# A minibinder against a Myxococcia cyclic nucleotide-binding domain-containing protein

Target sequence: MSAPEAPDLKRFALLAELGDEERDLVADLLERVDLDEGEQLFAEGQEADGLVLVERGSLELTSGRAGPLGRASAGDVLGTISLVAVGPREATAVAREEARLWLLSRESFRRLAYDAPRAACRILEAALADFAGAVREELDRFGKPRSRA

Starting binder: MKKEIEEAIKKIEKQKKEQEKVAKKIKKNIDDDDTAFDLLIEGLDLLENALSFMKKLAKEGFEEEVAKLFNKIMELMQKQQELLDALKEKIEKR

Folding the sequences together gives this model.
Amino acid sequence: MSAPEAPDLKRFALLAELGDEERDLVADLLERVDLDEGEQLFAEGQEADGLVLVERGSLELTSGRAGPLGRASAGDVLGTISLVAVGPREATAVAREEARLWLLSRESFRRLAYDAPRAACRILEAALADFAGAVREELDRFGKPRSRA
Amino acid sequence: MKKEIEEAIKKIEKQKKEQEKVAKKIKKNIDDDDTAFDLLIEGLDLLENALSFMKKLAKEGFEEEVAKLFNKIMELMQKQQELLDALKEKIEKR
Repeated sequence: MSAPEAPDLKRFALLAELGDEERDLVADLLERVDLDEGEQLFAEGQEADGLVLVERGSLELTSGRAGPLGRASAGDVLGTISLVAVGPREATAVAREEARLWLLSRESFRRLAYDAPRAACRILEAALADFAGAVREELDRFGKPRSRA
Repeated sequence: MKKEIEEAIKKIEKQKKEQEKVAKKIKKNIDDDDTAFDLLIEGLDLLENALSFMKKLAKEGFEEEVAKLFNKIMELMQKQQELLDALKEKIEKR
């Protein structure tokens, strides 16, 4: 009996509450990406085209301006906002170790929205929450006076 | 489509349009690479796409999903308004 090509999507909180048929539809739309240690997934400033599910391994996230931004590990999801809004990647993502990732492109998300509206809604809710977080972080910069000599 | 949902959609459309108008007015005083302004514009695009999807769900009878999405849209619109207000204040101060 062969192993399934797609990951066990239940491990991603974003997808765990979906029905089995809806998760199968998501799985059918994913593209697998395997990275060796040190390989770059995307660069800061690159046009973002979709979310990333980390099945195995980890990615280091950095910004030229902000420096290290943390790590995405197995079970994490990146870039959900890019499914529904055009904009740049906010960080460079590099594999810290051998990694297996799954990509859901903006085009595939549009197809998902037609075929599995509840799954697409769950993902869109996450994108809205993520973006609100980014706005909140920017608002915090307005409220903090800059340190000077 | 239920009347309450239609009123919710109209509320979102009205508020989004007002934010768009103000964003256009202040753009002339904003540098092309202003992070806050870029987020404001990206957020308006996201809200437009989210609203379009909410309308689809409403037509298809996904009432629970419509309610969840409405709440998230309103939360983002509030943050967008705060961001817009902060940008306006920055411009008015210099």

The site on this cyclic nucleotide-binding protein is mostly helical: a largely apolar strip from Pro117 through Leu124, Leu128 and Phe131 to Phe142, bordered by Arg118, Glu125, Arg136 and Glu138. The binder lays its second and third helices along it. Residues numbered above 94 always belong to the target, and lower ones are the binder's unless stated otherwise.

All structures and outcomes here are computed, not measured.

## The middle of the strip and its ends

The first variant is L46Y+K79L. Leu46, on helix 2, touches the target's Val84, Leu128 and Phe131; Lys79, on helix 3, meets Val135 near the like-charged Arg136. With these changes, predicted binding appears diminished. Tyr46 adds the target's Ile81 and Ala127, while Leu79 trades Val135 for Ala132 and Arg136. Burying a hydroxyl may be costly, though either change could be responsible.

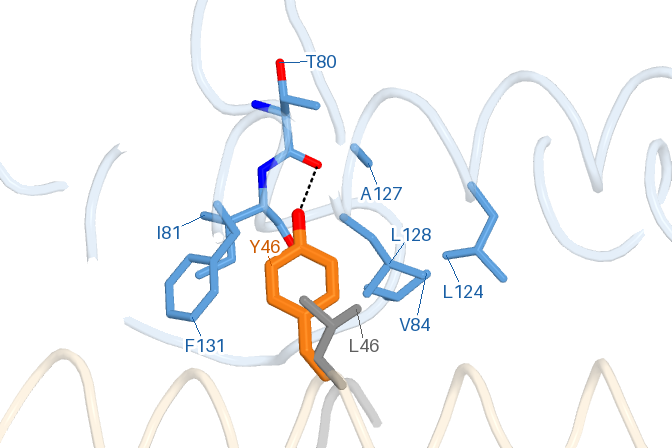
L46Y near target Val84, Leu128 and Phe131, with the old side chain gray, the new one orange and target residues blue. Only one of the repeated predictions is pictured each time, with dashes for its possible hydrogen bonds; only those that persist from model to model count as bonds in the text.

In L57S+E60A+E82R, Leu57 starts against Pro117 and Cys121, Glu60 grazes Pro117, and Glu82 rests on Leu139. Following these changes, computed binding is sharply reduced. No reliable placement emerges, so blaming the lost leucine packing is only a guess.

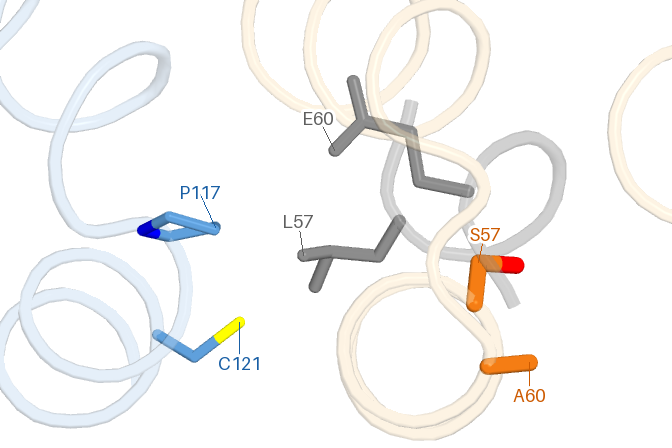
L57S+E60A with target Pro117 and Cys121.

A50L+E65A+L87I alters Ala50, facing Leu124 and Leu128; Glu65, against Arg118 and Cys121; and Leu87, on Phe142. Put simply, this binder is predicted to stick far less tightly. Leu50 finds no new partners, Ala65 loses Arg118, and Ile87 scarcely reaches Phe142. Crowding at 50 and thinner packing at both ends may contribute.

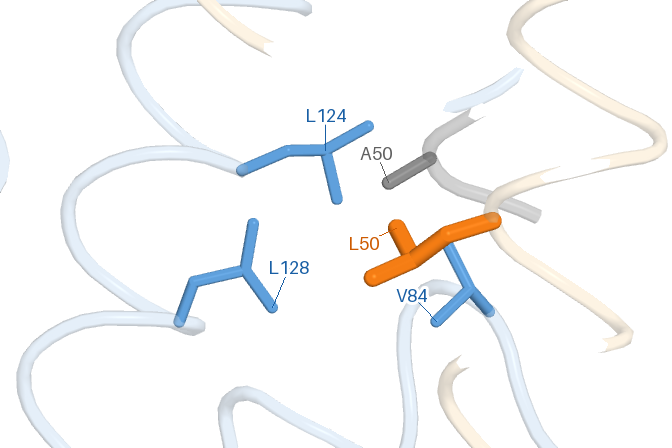
A50L with target Val84, Leu124 and Leu128.

L39P+L76S+L83R replaces three leucines: Leu39 on Phe131 and Glu138, Leu76 on Phe131 and Ala132, and Leu83 on Val135 and Leu139. The computed verdict is greatly reduced binding. The binder docks differently, and none of the new residues keeps hold of the target. Proline probably disturbs helix 2, while serine and arginine strip helix 3 of apolar surface.

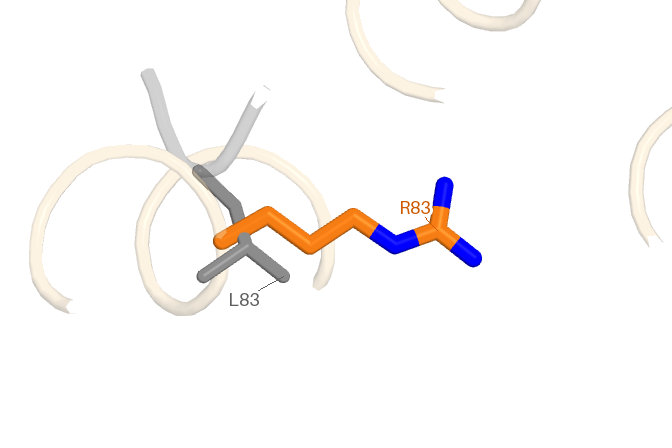
L83R in superimposed binders, with no target residue drawn.

In K24E+F62H+K79A, Lys24 lies off the interface on helix 1, the loop's Phe62 covers Pro117 and Arg118, and Lys79 meets Val135. In their presence, modelled binding appears essentially unaffected. His62 keeps Pro117 and Ala79 touches Val135 and Arg136, suggesting that neither original side chain is essential. The starting sequence remains the working design.

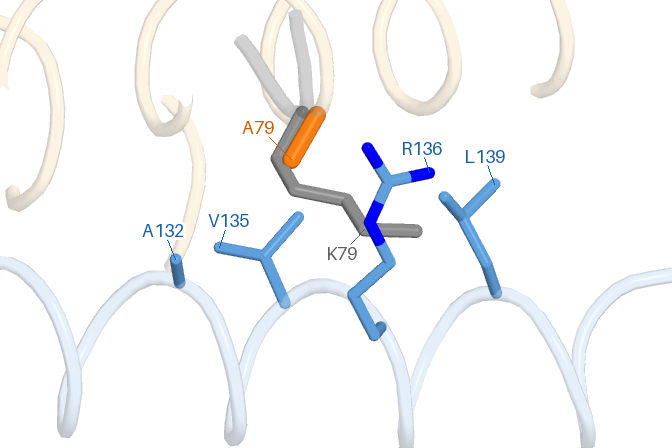
K79A with target Ala132, Val135, Arg136 and Leu139.

## The apolar surface from Cys121 to Phe142

F53Q+K56R+L69F involves Phe53, nestled among Ala113, Pro117, Ala120, Cys121 and Leu124; Lys56, brushing Ala113 and Tyr114; and Leu69, on Leu124. After these changes, predicted binding is reduced. Gln53 and Arg56 hydrogen-bond to the backbones of Pro117 and Tyr114 respectively, and Phe69 adds Cys121 and Glu125. These gains apparently cannot replace an aromatic ring in an apolar hollow.

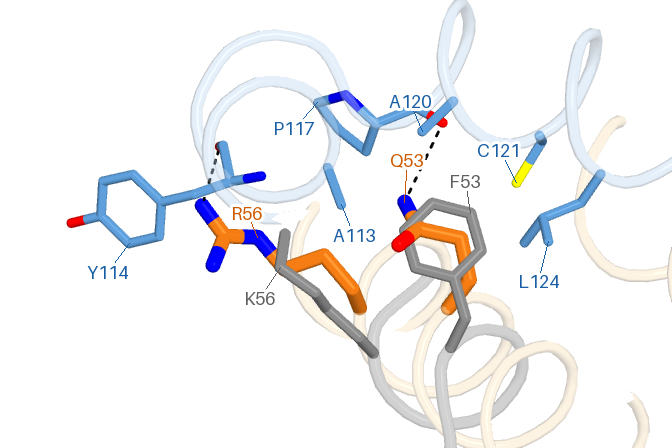
F53Q+K56R with target Ala113, Tyr114, Pro117 and Leu124.

K72Y+I73M+L76F sits midway along helix 3, where Lys72 lies over Glu125 and Leu128, Ile73 just reaches Leu128, and Leu76 meets Phe131 and Ala132. The binder is expected to stick less tightly. It shifts, with Met73 on Leu124 and both new rings disengaged. Perhaps this face has no room for their bulk.

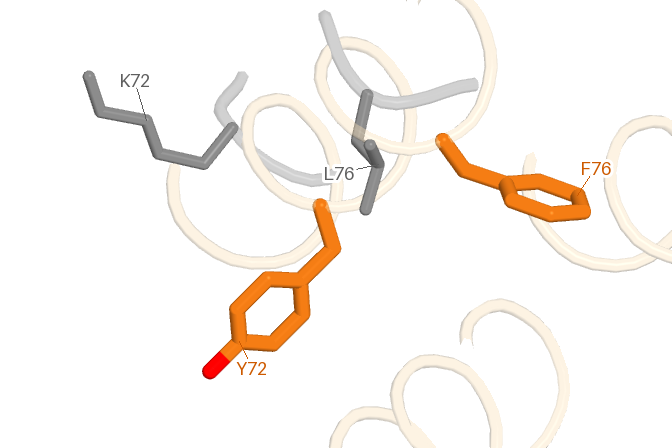
K72Y+L76F in superimposed binders, with no target residue drawn.

G43V+A86S enlarges Gly43, which skims Phe131, and Ala86, which rests on Phe142. The predicted verdict is reduced binding. Val43 now contacts Phe131, Glu42 loses it, and Ser86 retains Phe142. The contacts do not clearly explain the decline.

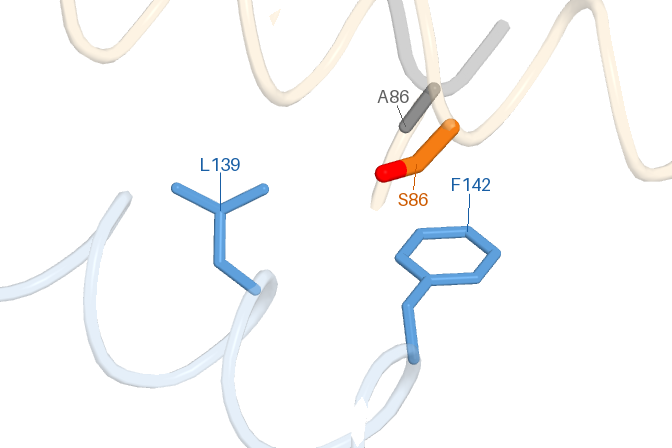
A86S with target Leu139 and Phe142.

## The charged borders

A36E+E65K changes Ala36, against Glu138 and Phe142, and Glu65, against Arg118 and Cys121. With this pair, predicted binding appears severely diminished. There is no trustworthy complex to inspect, but repulsion is plausible at both ends: glutamate beside Glu138, and lysine beside Arg118.

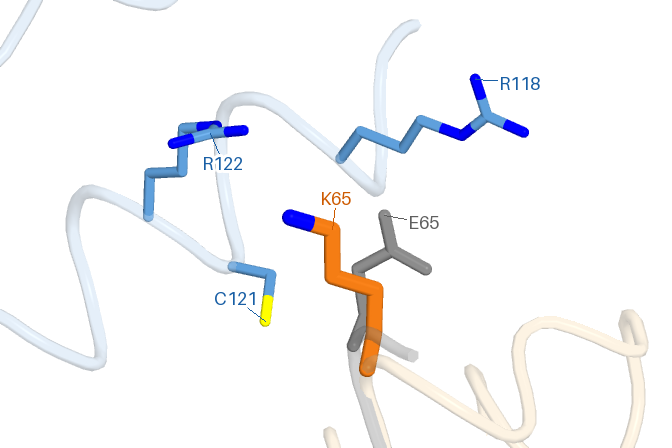
E65K with target Arg118, Cys121 and Arg122.

E42R+K68R replaces Glu42, which leans on Phe131, and Lys68, which leans on Glu125. Following these changes, computed binding is enhanced, and this becomes the working design. Arg42 keeps Phe131 and forms a salt bridge with the target's loop residue Glu90. Arg68 bridges to Glu125, despite having Arg122 nearby. Arginine probably suits both places because its stalk can pack while its tip reaches an acid, although the two contributions cannot be separated.

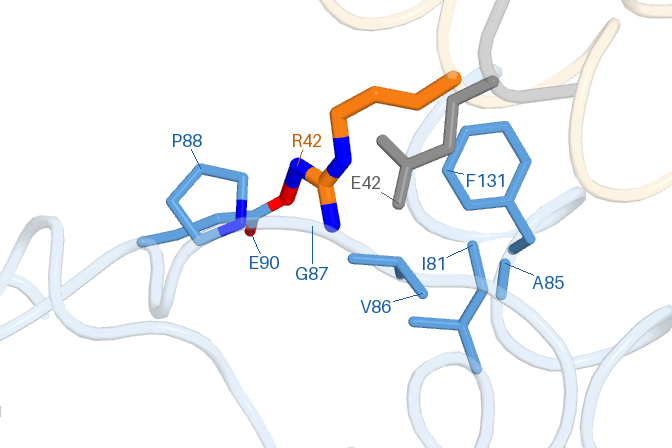
E42R with target Ile81, Glu90 and Phe131.

In D38P+D45Q, Asp38 begins in a salt bridge with the target's Arg65, and Asp45 grazes the target's Ala85 and Val86. The binder is predicted to stick much as before, and neither change is kept. Pro38 gives up the bridge, while Gln45 settles against both its neighbours and hydrogen-bonds to the backbone of target Val86. Loss and gain may cancel.

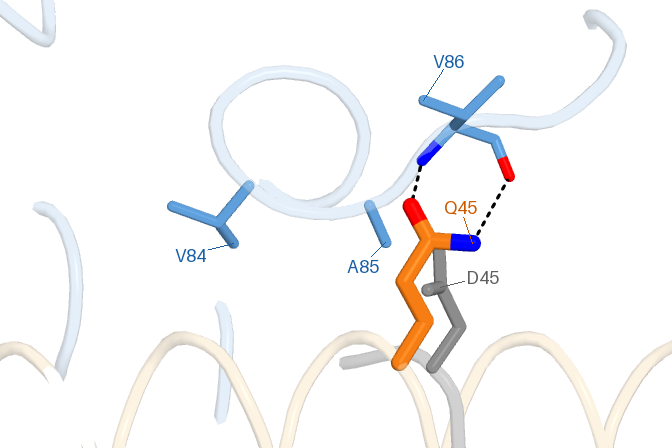
D45Q with target Val84, Ala85 and Val86.

A36E+L39E+F53I runs along helix 2. Ala36 touches Glu138 and Phe142; Leu39 touches Phe131, Ala134 and Glu138; and Phe53 fills its hollow by Leu124. The modelled verdict is reduced binding. Glu36 sits near Glu138, and Glu39 loses the leucine's packing and approaches the target's Glu90. Ile53 gains Phe109 but loses Ala120. Repulsion between acids is a likely contributor.

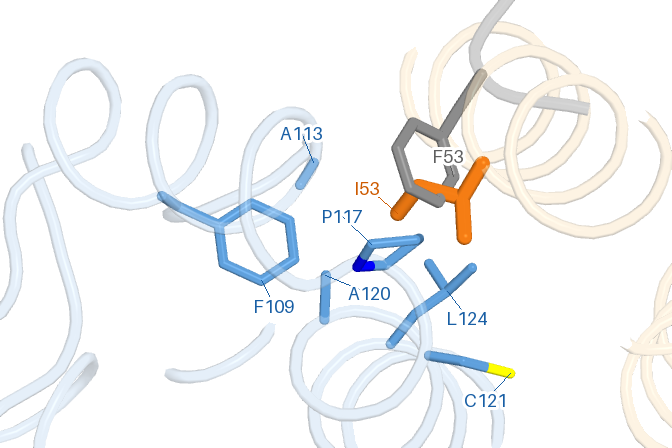
F53I with target Phe109, Ala113, Cys121 and Leu124.

A50D+R68E changes Ala50, over Leu124 and Leu128, and Arg68, paired with Glu125. In the presence of both, computed binding appears diminished. The binder settles differently, with neither acid engaged. In the old arrangement, Asp50 would presumably bury a charge and Glu68 would repel Glu125.

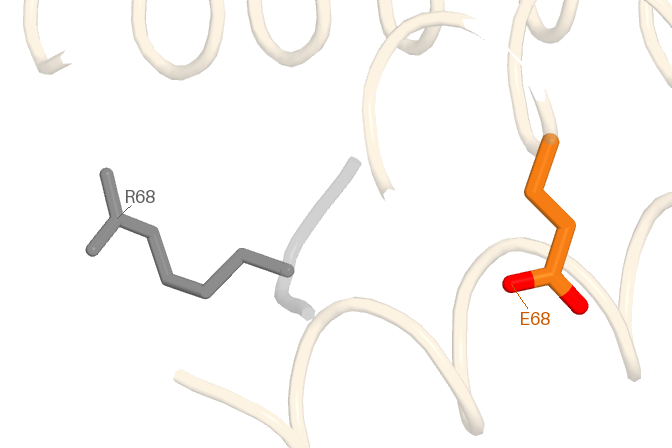
R68E in superimposed binders, with no target residue drawn.

## Around the target's Val84 and Arg118

In L46F+N49G+E65L, Leu46 starts among the target's Ile81, Val84, Leu128 and Phe131. Asn49 hydrogen-bonds to that valine's backbone, and Glu65 pairs with Arg118 and touches Cys121. Following these changes, predicted binding is enhanced, and all three join the working design.

Phe46 keeps the leucine's partners and adds Leu124 and Ala127, while Gly49 surrenders the hydrogen bond. Leu65 covers Pro117, Arg118 and Cys121, and Glu64 takes over the salt bridge. Fuller apolar packing is the likely benefit. The contrast with Tyr46 fits a pocket that disfavors a hydroxyl, but neither ring is tested alone.

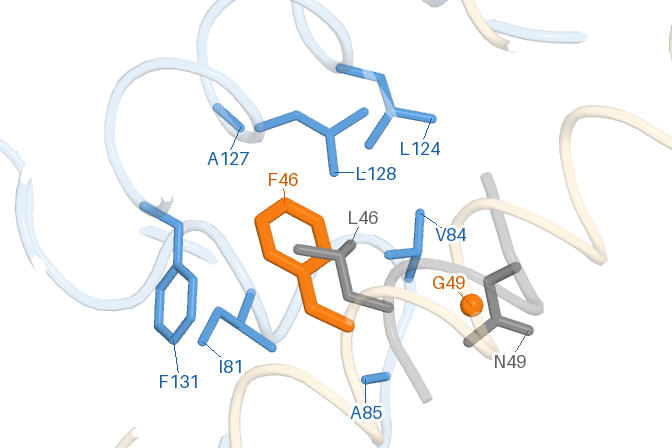
L46F+N49G with target Ile81, Val84, Leu124, Ala127 and Phe131.

E64K+K79A+K90E alters Glu64, now paired with Arg118; Lys79, on Val135; and Lys90, on Phe142. Put simply, the binder is expected to stick about as before, so the working design stands. Lys64 disengages, Ala79 touches Val135 and Arg136, and Glu90 of the binder stays on Phe142. The bridge to Arg118 seems dispensable.

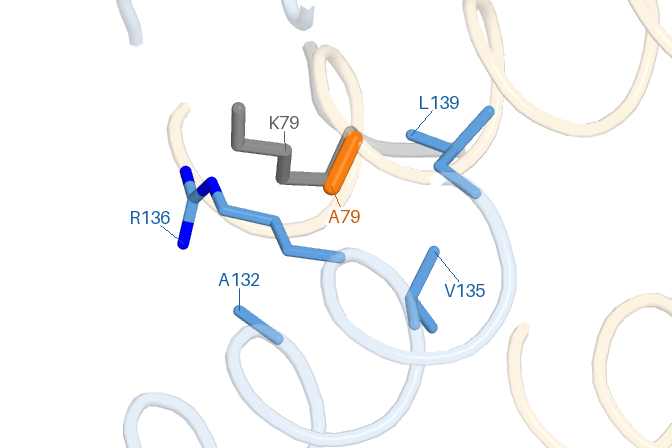
K79A beside target Val135 and Arg136.

## The start of helix 2

A36K+R42K changes Ala36, on Glu138 and Phe142, and Arg42, against the target's Ile81, Glu90 and Phe131. The computed verdict is essentially unchanged binding, and the pair is not carried forward. Lys36 bridges to Glu138 but leaves Phe142, while Lys42 keeps its packing without the salt bridge. One ion pair may substitute for another.

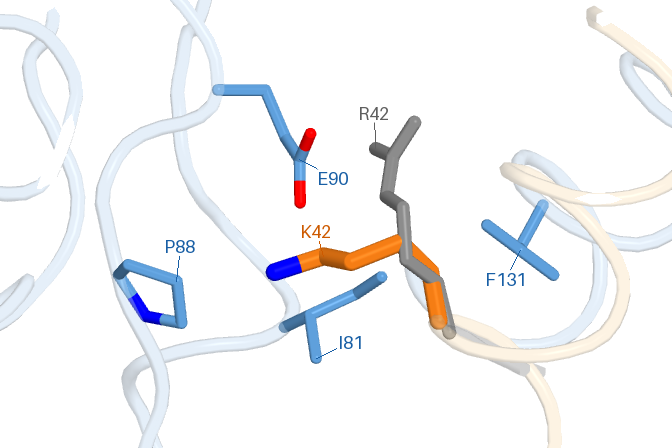
R42K with target Ile81, Pro88, Glu90 and Phe131.

D33T+A50E+F62W involves two loop residues, Asp33 brushing the target's Arg65 and Phe62 on Pro117, along with Ala50 on Leu128. With these changes, predicted binding appears greatly diminished. The binder is repositioned, with Thr33 on Phe142 and no lasting contact from Glu50 or Trp62. A larger, charged side chain facing the apolar strip is the likeliest cause, though the loop changes may contribute.

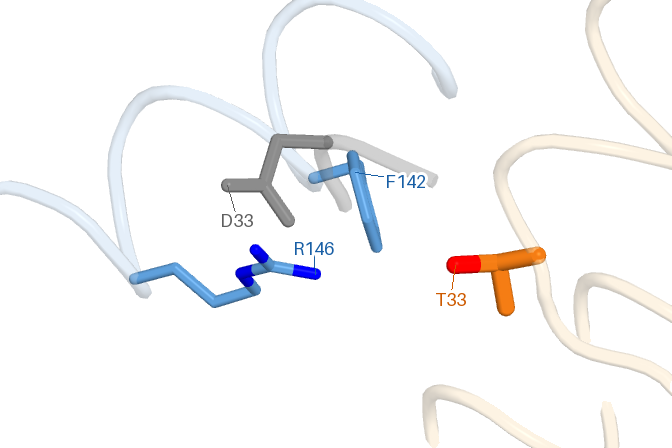
D33T in superimposed binders, with target Phe142 and Arg146.

## The whole interface

The best design carries E42R+L46F+N49G+E65L+K68R. Its interface is modelled with confidence, and it is predicted to bind better than the start.

Final sequence: MKKEIEEAIKKIEKQKKEQEKVAKKIKKNIDDDDTAFDLLIRGLDFLEGALSFMKKLAKEGFEELVARLFNKIMELMQKQQELLDALKEKIEKR

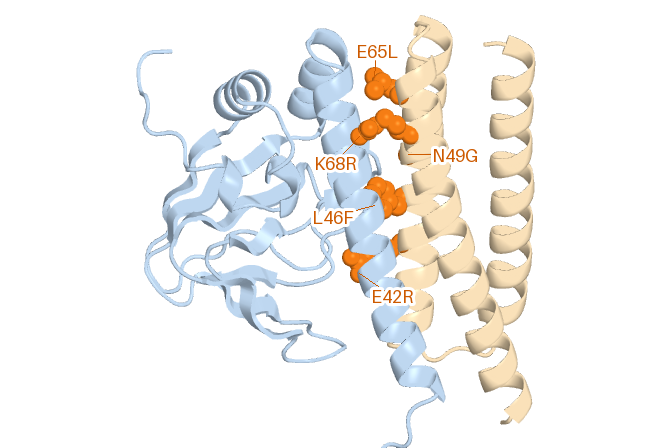
The final complex, with the target pale blue, the binder pale orange and side chains that differ from the start as orange spheres.

Because every variant combines changes, preferences at single positions are inferences. The predictions favor a continuous apolar core: phenylalanines at binder positions 46 and 53 around Leu124, leucine at 65 by Pro117 and Cys121, and leucines at 39, 76 and 83 along the stretch from Phe131 to Leu139. Position 50 seems best kept small and apolar, since variants with leucine, aspartate or glutamate there all fare worse.

At the borders, the predictions favor arginines at 42 and 68, reaching the target's Glu90 and Glu125, and tolerate some variation at binder positions 64, 79 and 90. They disfavor acids at 36, 39 and 68 facing the target's own acids, aromatic rings at 72 and 76 together, and polar or helix-breaking replacements for the core leucines.